The target is a GNAT family acetyltransferase from Cystobacterineae.

Target sequence: MPSLRPVHPTDDAFLFKLYASTRQDLAHLGLAEPQKELLLRMQWKAQWQSYSSRYPGSAPQLVLVNGQPVGRLWVARVPGELRVMDISLLPEHRGAGLGTGLLRALQQEATAAGTPVRLSVAHDNPARRLYERLGFTRREGGTALAEPFLLLEWTPPAAPTAASSPAPRPPSE

Starting nanobody, numbered sequentially along its chain: QLQLVESGGGLVQAGGSMRLSCAASRNIDFLEVGWHRQAPGKQRELVAKILLTVTKYADSVKGRFTISRDNTKNTVYLQMNSLKVEDTAVYYCAAWDFAGKEFYWGQGTQVTVSS

Here is the predicted structure of the unmutated complex.
Amino acid sequence: MPSLRPVHPTDDAFLFKLYASTRQDLAHLGLAEPQKELLLRMQWKAQWQSYSSRYPGSAPQLVLVNGQPVGRLWVARVPGELRVMDISLLPEHRGAGLGTGLLRALQQEATAAGTPVRLSVAHDNPARRLYERLGFTRREGGTALAEPFLLLEWTPPAAPTAASSPAPRPPSE
Amino acid sequence: QLQLVESGGGLVQAGGSMRLSCAASRNIDFLEVGWHRQAPGKQRELVAKILLTVTKYADSVKGRFTISRDNTKNTVYLQMNSLKVEDTAVYYCAAWDFAGKEFYWGQGTQVTVSS
Repeated sequence: MPSLRPVHPTDDAFLFKLYASTRQDLAHLGLAEPQKELLLRMQWKAQWQSYSSRYPGSAPQLVLVNGQPVGRLWVARVPGELRVMDISLLPEHRGAGLGTGLLRALQQEATAAGTPVRLSVAHDNPARRLYERLGFTRREGGTALAEPFLLLEWTPPAAPTAASSPAPRPPSE
Repeated sequence: QLQLVESGGGLVQAGGSMRLSCAASRNIDFLEVGWHRQAPGKQRELVAKILLTVTKYADSVKGRFTISRDNTKNTVYLQMNSLKVEDTAVYYCAAWDFAGKEFYWGQGTQVTVSS
């Protein structure tokens, strides 16, 4: 099982390497290496700022295997949803069940909370098949025309009726 | 949140030229920005896009259309030369924000090329 810990400022070099590994689309642009690095750093900083400002109560976690950083998990826990903003692994750690294990743990947490799990995935991202196998389904969102990202949702099974329980949990969205 | 507003469309004769403008509500320096078009009864298709200095064009417009940007004005342009009747469409400005995993559309501007 991977372990998780809060991201610390000393993790920045790893986190940038991880971000760059997700941006293979830039390899085909013919940019000089200094331009490519500038673009990567600016977009990485912009992503970090966007996620932090959109969900200020959330914080990213480093994914560790045998004490070694291999990925990042960034989840926002807001009323009515568990939002996965990022789940990324270094290339050499993909396809070995780590992503599946992280997602199943989030689904267990979401079941206990009575909320859905939601995420956005690029239309052509291979991870889409994994999400679908785990029971994520497409939700409507954004414009219907040329949507580059799909909103996926996993809804936990209905909670048992408990006559002695306190007020019901928030409904899933 | 990013707003995109197109301008510059209208009626033009075949063989003529026209320039479209797309004004962005904020800095777009590190976004991928481009133009798409939708002819009546057809799906929206990419026309041209730009990221930093890198440009790409649909085959149907290569050599006739030029995309450019003025980052001091947060504006992207599409210069359209040697226009053909088949270029008639609604032209949409679009921007891809890799940071937020979002794609933004303008409301579009009509271009009509008459024979």

All structures and outcomes here are computed predictions, not laboratory measurements.

## Leu52Phe

Is the Leu52Phe mutant better, worse or the same for binding, compared with the starting nanobody? About the same, by prediction. In CDR2, leucine rests against target Leu31 and Leu39, while phenylalanine keeps Leu39 and trades Leu31 for Gln35 and Leu38. Either hydrophobic side chain seems to suit this patch, and Leu52 stays.

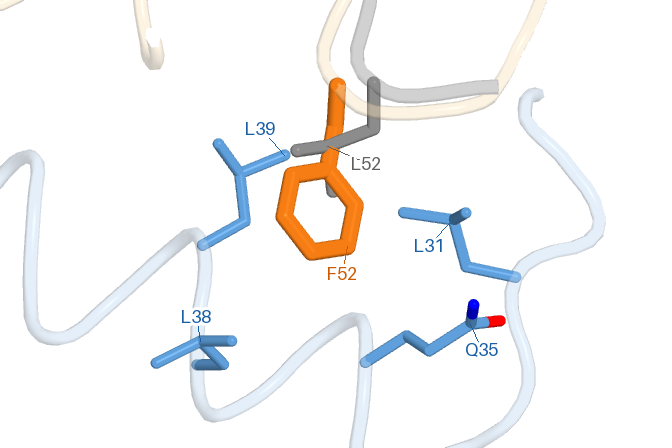
Leu52Phe, with the old side chain in gray, the new one in orange, and target Leu31, Gln35, Leu38 and Leu39 in blue. Dashes in these pictures mark polar contacts in a single prediction; the text goes by what most predictions agree on, which may be fewer bonds.

## Ala99Ser

Where does Ala99Ser stand relative to the best design so far? Level with it in predicted binding. Both residues sit against target Ala46 and Gln47, so this CDR3 position appears to have room for a hydroxyl without profiting from it. Alanine is kept.

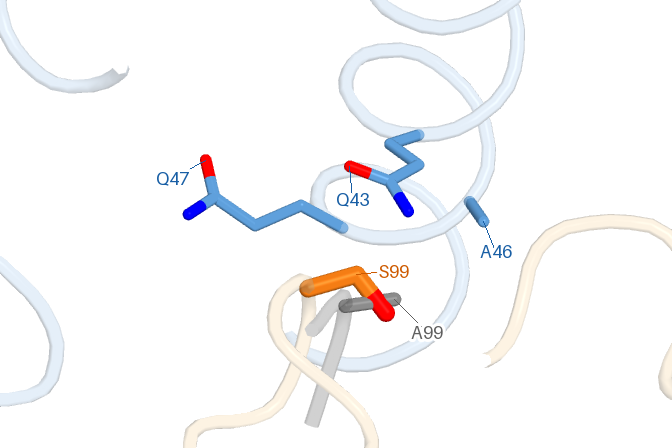
Ala99Ser beside target Gln43, Ala46 and Gln47.

## Phe30Leu

Is Phe30Leu bad news for binding? Yes, predicted binding suffers. In CDR1, phenylalanine lies against target Leu38, Leu39 and Met42, and its backbone forms a hydrogen bond to Gln43. The leucine mutant cannot be placed reliably, which leaves the cause unclear, and it is set aside.

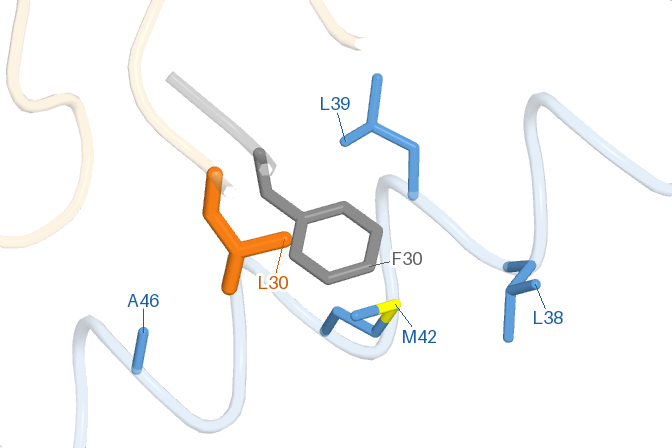
Phe30Leu with target Leu38, Leu39, Met42 and Ala46.

## Thr53Ser

Does Thr53Ser make binding better, worse or no different? The prediction is much the same. Both side chains only graze target Gln35, so the methyl group of this CDR2 threonine probably contributes little. Thr53 remains.

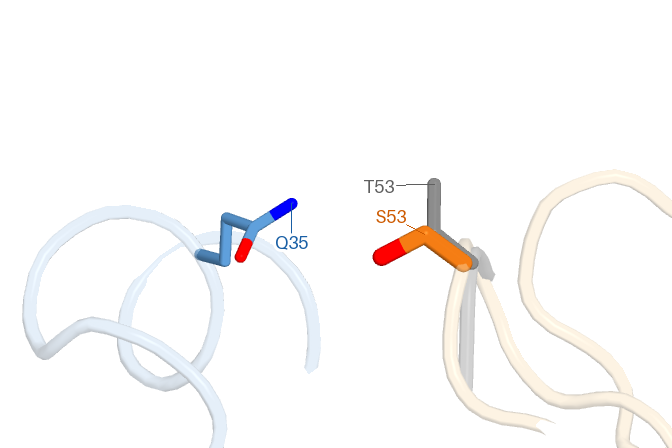
Thr53Ser near target Gln35.

## Gly100Lys

How does Gly100Lys rank against the best design so far? The two are computed to be about level. In CDR3, glycine makes only glancing contact with target Ser50 and Arg54. Lysine settles against Ser50, but to no evident advantage, and it is not adopted.

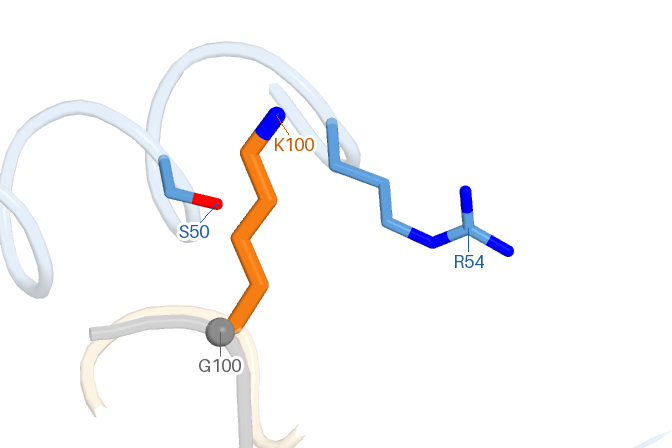
Gly100Lys with target Ser50 and Arg54.

## Ala99Tyr

Does Ala99Tyr hurt binding? Yes, it is predicted to be far worse. Alanine's methyl group nestles against target Ala46 and Gln47, whereas the tyrosine mutant has no dependable modelled position. Since serine is tolerated, the size of the ring is a likelier problem than its hydroxyl. Ala99 stays.

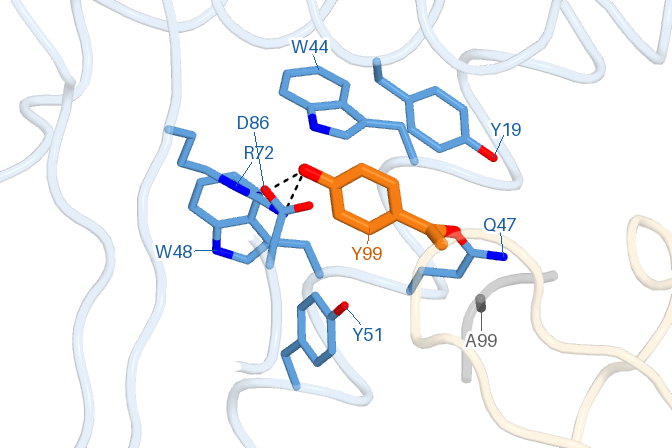
Ala99Tyr among target Tyr19, Trp44, Gln47, Trp48 and Tyr51.

## Ala99Leu

Is Ala99Leu better, worse or the same as the best design so far? Far worse in predicted binding. Alanine's fit against target Ala46 and Gln47 again gives way to an uncertain complex. Leucine is neither aromatic nor polar, which points to bulk as the difficulty it shares with tyrosine. The substitution is dropped.

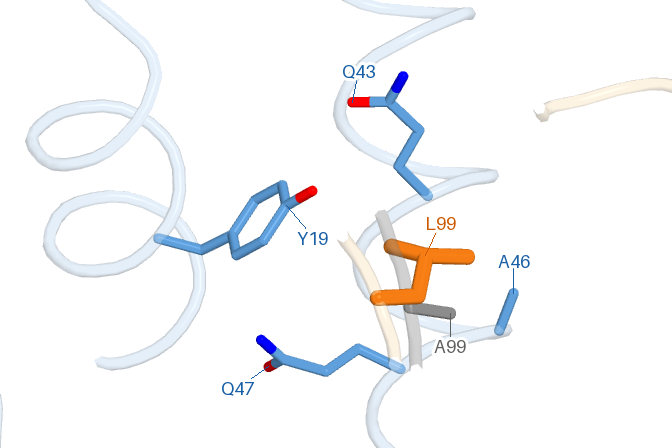
Ala99Leu with target Tyr19, Gln43, Ala46 and Gln47.

## Leu51Ile

Where does Leu51Ile leave the design? About level, as modelled. This CDR2 leucine touches target Leu39, and isoleucine reaches Leu29 as well. Moving the branch point preserves size and hydrophobicity, which may be what matters here. Leu51 is retained.

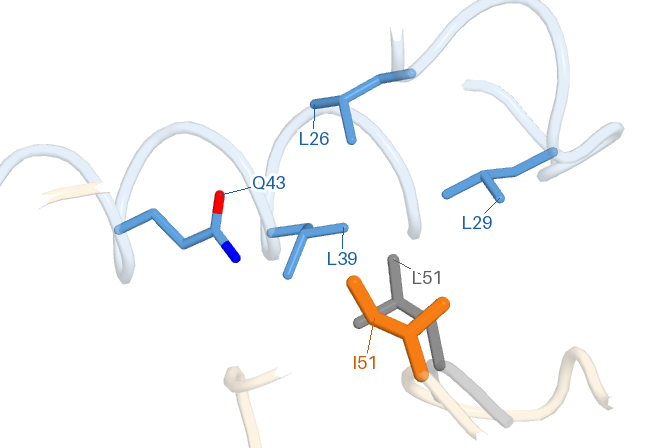
Leu51Ile beside target Leu26, Leu29, Leu39 and Gln43.

## Phe103Glu

Is Phe103Glu a setback for binding? Yes, binding is expected to weaken. Both CDR3 residues contact target Pro148, so the difference may lie in the kind of contact. Aromatic rings stack well on proline, and a flexible, charged glutamate offers no comparable face. Phenylalanine stays.

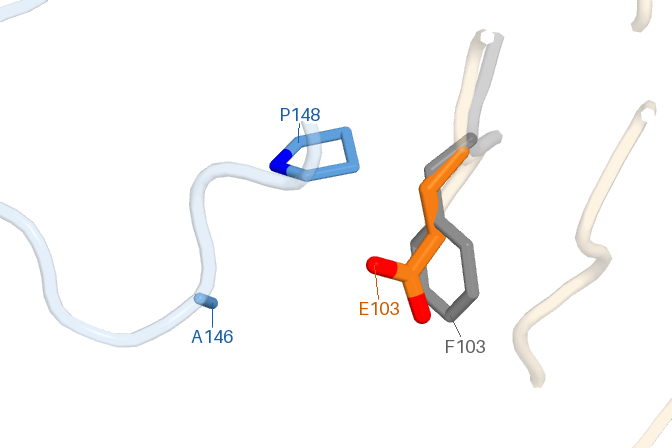
Phe103Glu with target Ala146 and Pro148.

## Val54Met

Does Val54Met improve binding, weaken it or leave it alone? It weakens predicted binding. In CDR2, valine sits against target Leu29 and Leu31, but the mutant's placement is too uncertain to compare contacts. Methionine is also hydrophobic, so valine's short, branched shape may be what fits. Val54 is kept.

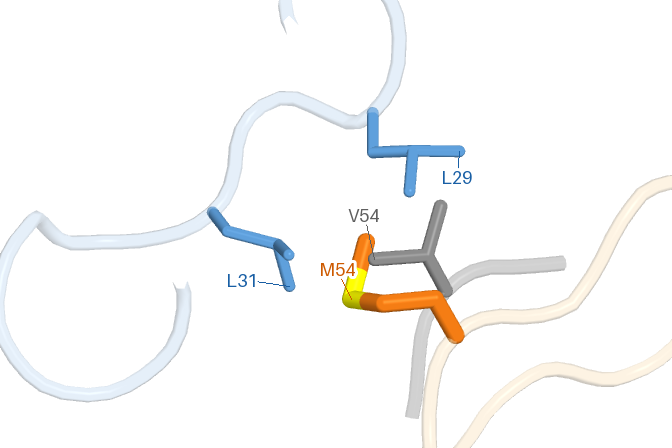
Val54Met next to target Leu29 and Leu31.

## Phe103Tyr

Where does Phe103Tyr stand against the best design so far? Level with it, by prediction. Tyrosine preserves the contact with target Pro148 and extends to Glu147. Taken with the glutamate mutant, this suggests that the ring is the useful feature. Phe103 remains.

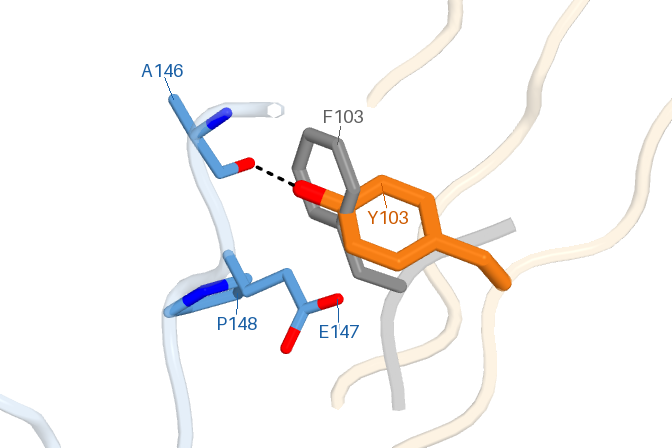
Phe103Tyr with target Ala146, Glu147 and Pro148.

## Trp96Ala

Is Trp96Ala bad news for binding? No, good news: predicted binding rises. The CDR3 tryptophan leans on target Pro148 and Phe149, whereas alanine scarcely reaches Pro148. However, binder Phe98 now takes up both of those target residues, and binder Ala99 exchanges target Ala46 for Gln43.

The bulky indole may have kept the rest of the loop from settling, a reminder that a residue can make contacts and still be in the way. This mutant becomes the best design so far.

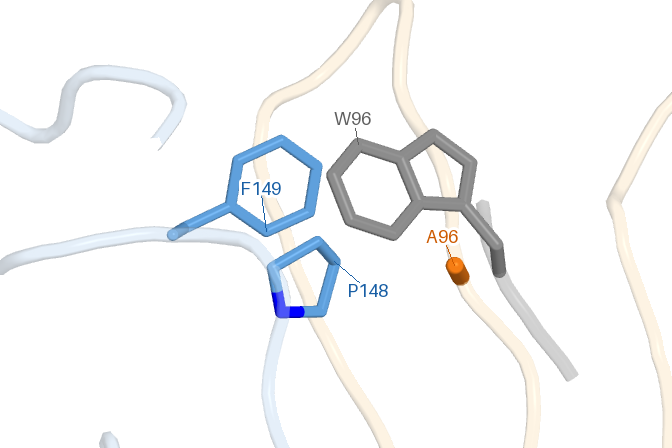
Trp96Ala beside target Pro148 and Phe149.

## Ala99Phe

With Ala96 in place, is Ala99Phe better, worse or the same? Far worse, according to the prediction. Binder Ala99 now lies against target Tyr19, Gln43 and Gln47, with backbone hydrogen bonds to Gln47 and Tyr51. No trustworthy arrangement emerges with phenylalanine. As with tyrosine and leucine, the space seems too tight, and alanine stays.

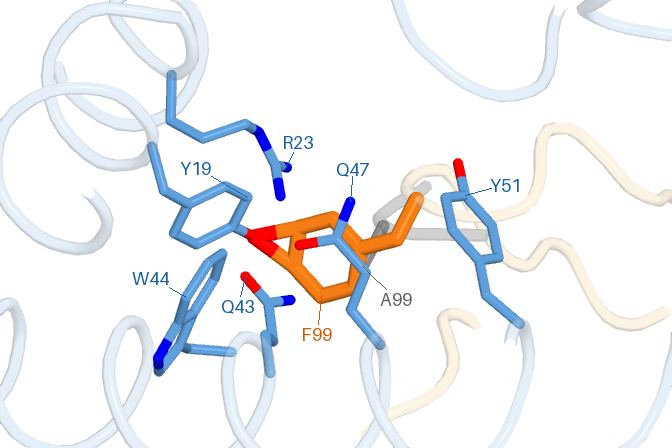
Ala99Phe among target Tyr19, Gln43, Trp44, Gln47 and Tyr51.

## Phe30Glu

How does Phe30Glu compare with the best design so far? It comes out ahead in predicted binding. Phenylalanine touches target Leu39 and Met42, while glutamate lies along Met42, Gln43 and Ala46 and retains the backbone hydrogen bond to Gln43. Binder Leu52 also shifts from target Leu39 to Gln35.

Glutamate's methylene groups may pack along the helix while its charged tip stays in water. No salt bridge explains the gain, but leucine's poorer showing in the starting design also hints that hydrophobicity alone is not what this site rewards. Glu30 is carried forward.

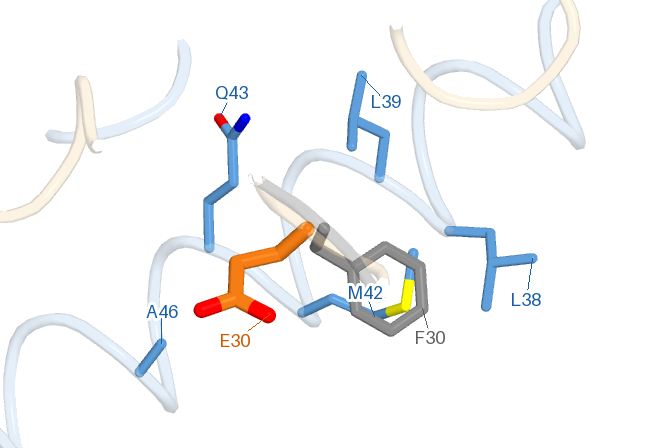
Phe30Glu with target Leu38, Leu39, Met42, Gln43 and Ala46.

## Phe98Tyr

Does Phe98Tyr harm binding? No, the predicted effect is neutral. Either ring at this CDR3 position meets target Arg23, Pro148 and Phe149, and the added hydroxyl finds no apparent hydrogen-bond partner on the target. Phe98 is kept.

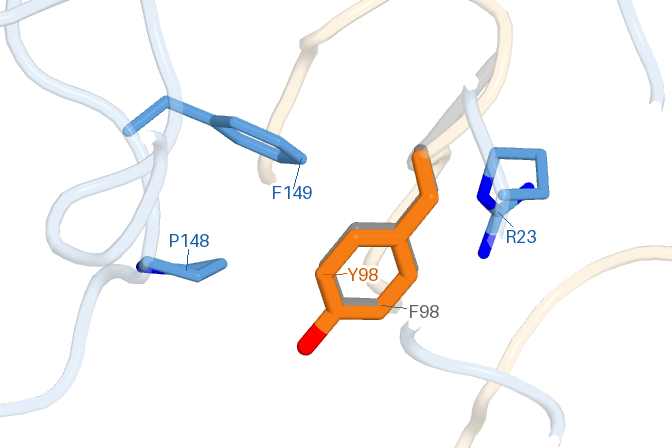
Phe98Tyr beside target Arg23, Pro148 and Phe149.

## Lys101Phe

Is Lys101Phe stronger, weaker or the same as the best design so far? About the same, as computed. The CDR3 lysine donates a hydrogen bond to the backbone of target Met85 and rests on Ser120 and Phe149. Phenylalanine gives up that bond, keeps the packing and adds Val121.

Elsewhere, binder Thr53 gains a hydrogen bond to target Gln35, and binder Trp105 loses contact with target Glu147. The gains and losses plausibly cancel, and Lys101 stays.

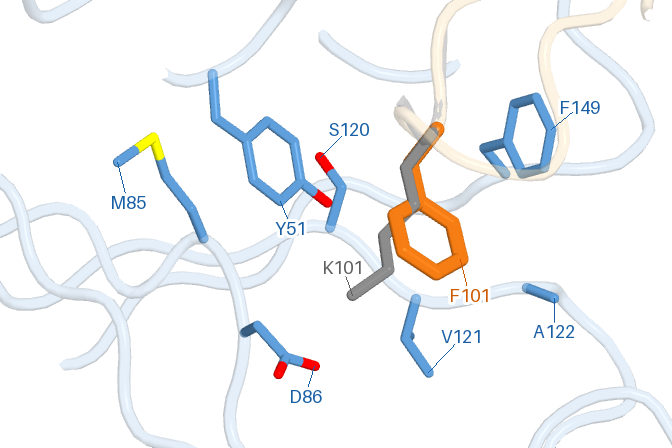
Lys101Phe with target Met85, Ser120, Val121 and Phe149.

## Gly100Ile

Where does Gly100Ile stand relative to the best design so far? Ahead of it in predicted binding. Glycine at this stage only brushes target Tyr51 and Arg54, whereas isoleucine fits against Gln47, Ser50 and Tyr51. Binder Ala96 also gains contact with target Phe149, although binder Leu51 parts from target Leu29 and binder Ala99 loses its backbone hydrogen bond to target Tyr51.

A branched hydrophobic side chain seems to cover helix surface that glycine leaves bare. Lysine brings no such benefit in the starting design, so side-chain character, the surrounding substitutions or both may matter. Ile100 is adopted.

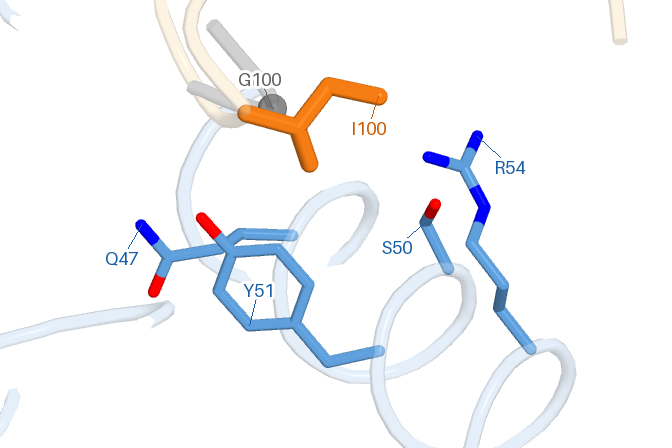
Gly100Ile beside target Gln47, Ser50, Tyr51 and Arg54.

## What the target wants

The best design overall is Phe30Glu/Trp96Ala/Gly100Ile, which is predicted to bind far better than the starting nanobody and has a confidently modelled interface.

Final sequence: QLQLVESGGGLVQAGGSMRLSCAASRNIDELEVGWHRQAPGKQRELVAKILLTVTKYADSVKGRFTISRDNTKNTVYLQMNSLKVEDTAVYYCAAADFAIKEFYWGQGTQVTVSS

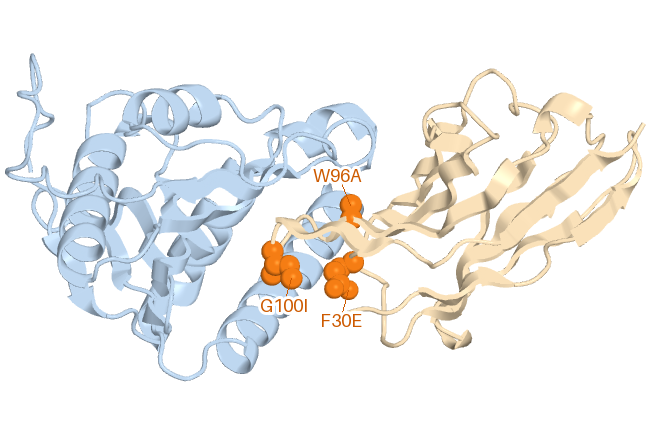
The whole complex, with the target in pale blue, the binder in pale orange, and binder Glu30, Ala96 and Ile100 as orange spheres.

The predictions favor a CDR3 that mixes small and large side chains. Binder position 99, against target Gln43 and Gln47, is the most sensitive one tested: alanine or serine serves, while leucine, phenylalanine and tyrosine are far worse. Alanine is preferred to tryptophan at 96, apparently letting an aromatic ring at 98 reach target Pro148 and Phe149. Position 100 favors isoleucine against target Gln47, Ser50 and Tyr51, position 103 favors a ring on target Pro148, and 101 accepts lysine or phenylalanine. In the final model, binder Glu102 forms a salt bridge with target Arg54 and framework Trp105 forms a hydrogen bond to target Glu147, though no mutant tests either.

In CDR1, the predictions favor glutamate at 30, alongside target Met42, Gln43 and Ala46. In CDR2, hydrophobic residues at 51, 52 and 54 cover target Leu29, Leu31 and Leu39, with some latitude at 51 and 52. The choices expected to cost binding are leucine at 30, methionine at 54, tryptophan at 96, glutamate at 103 and, above all, a bulky side chain at 99.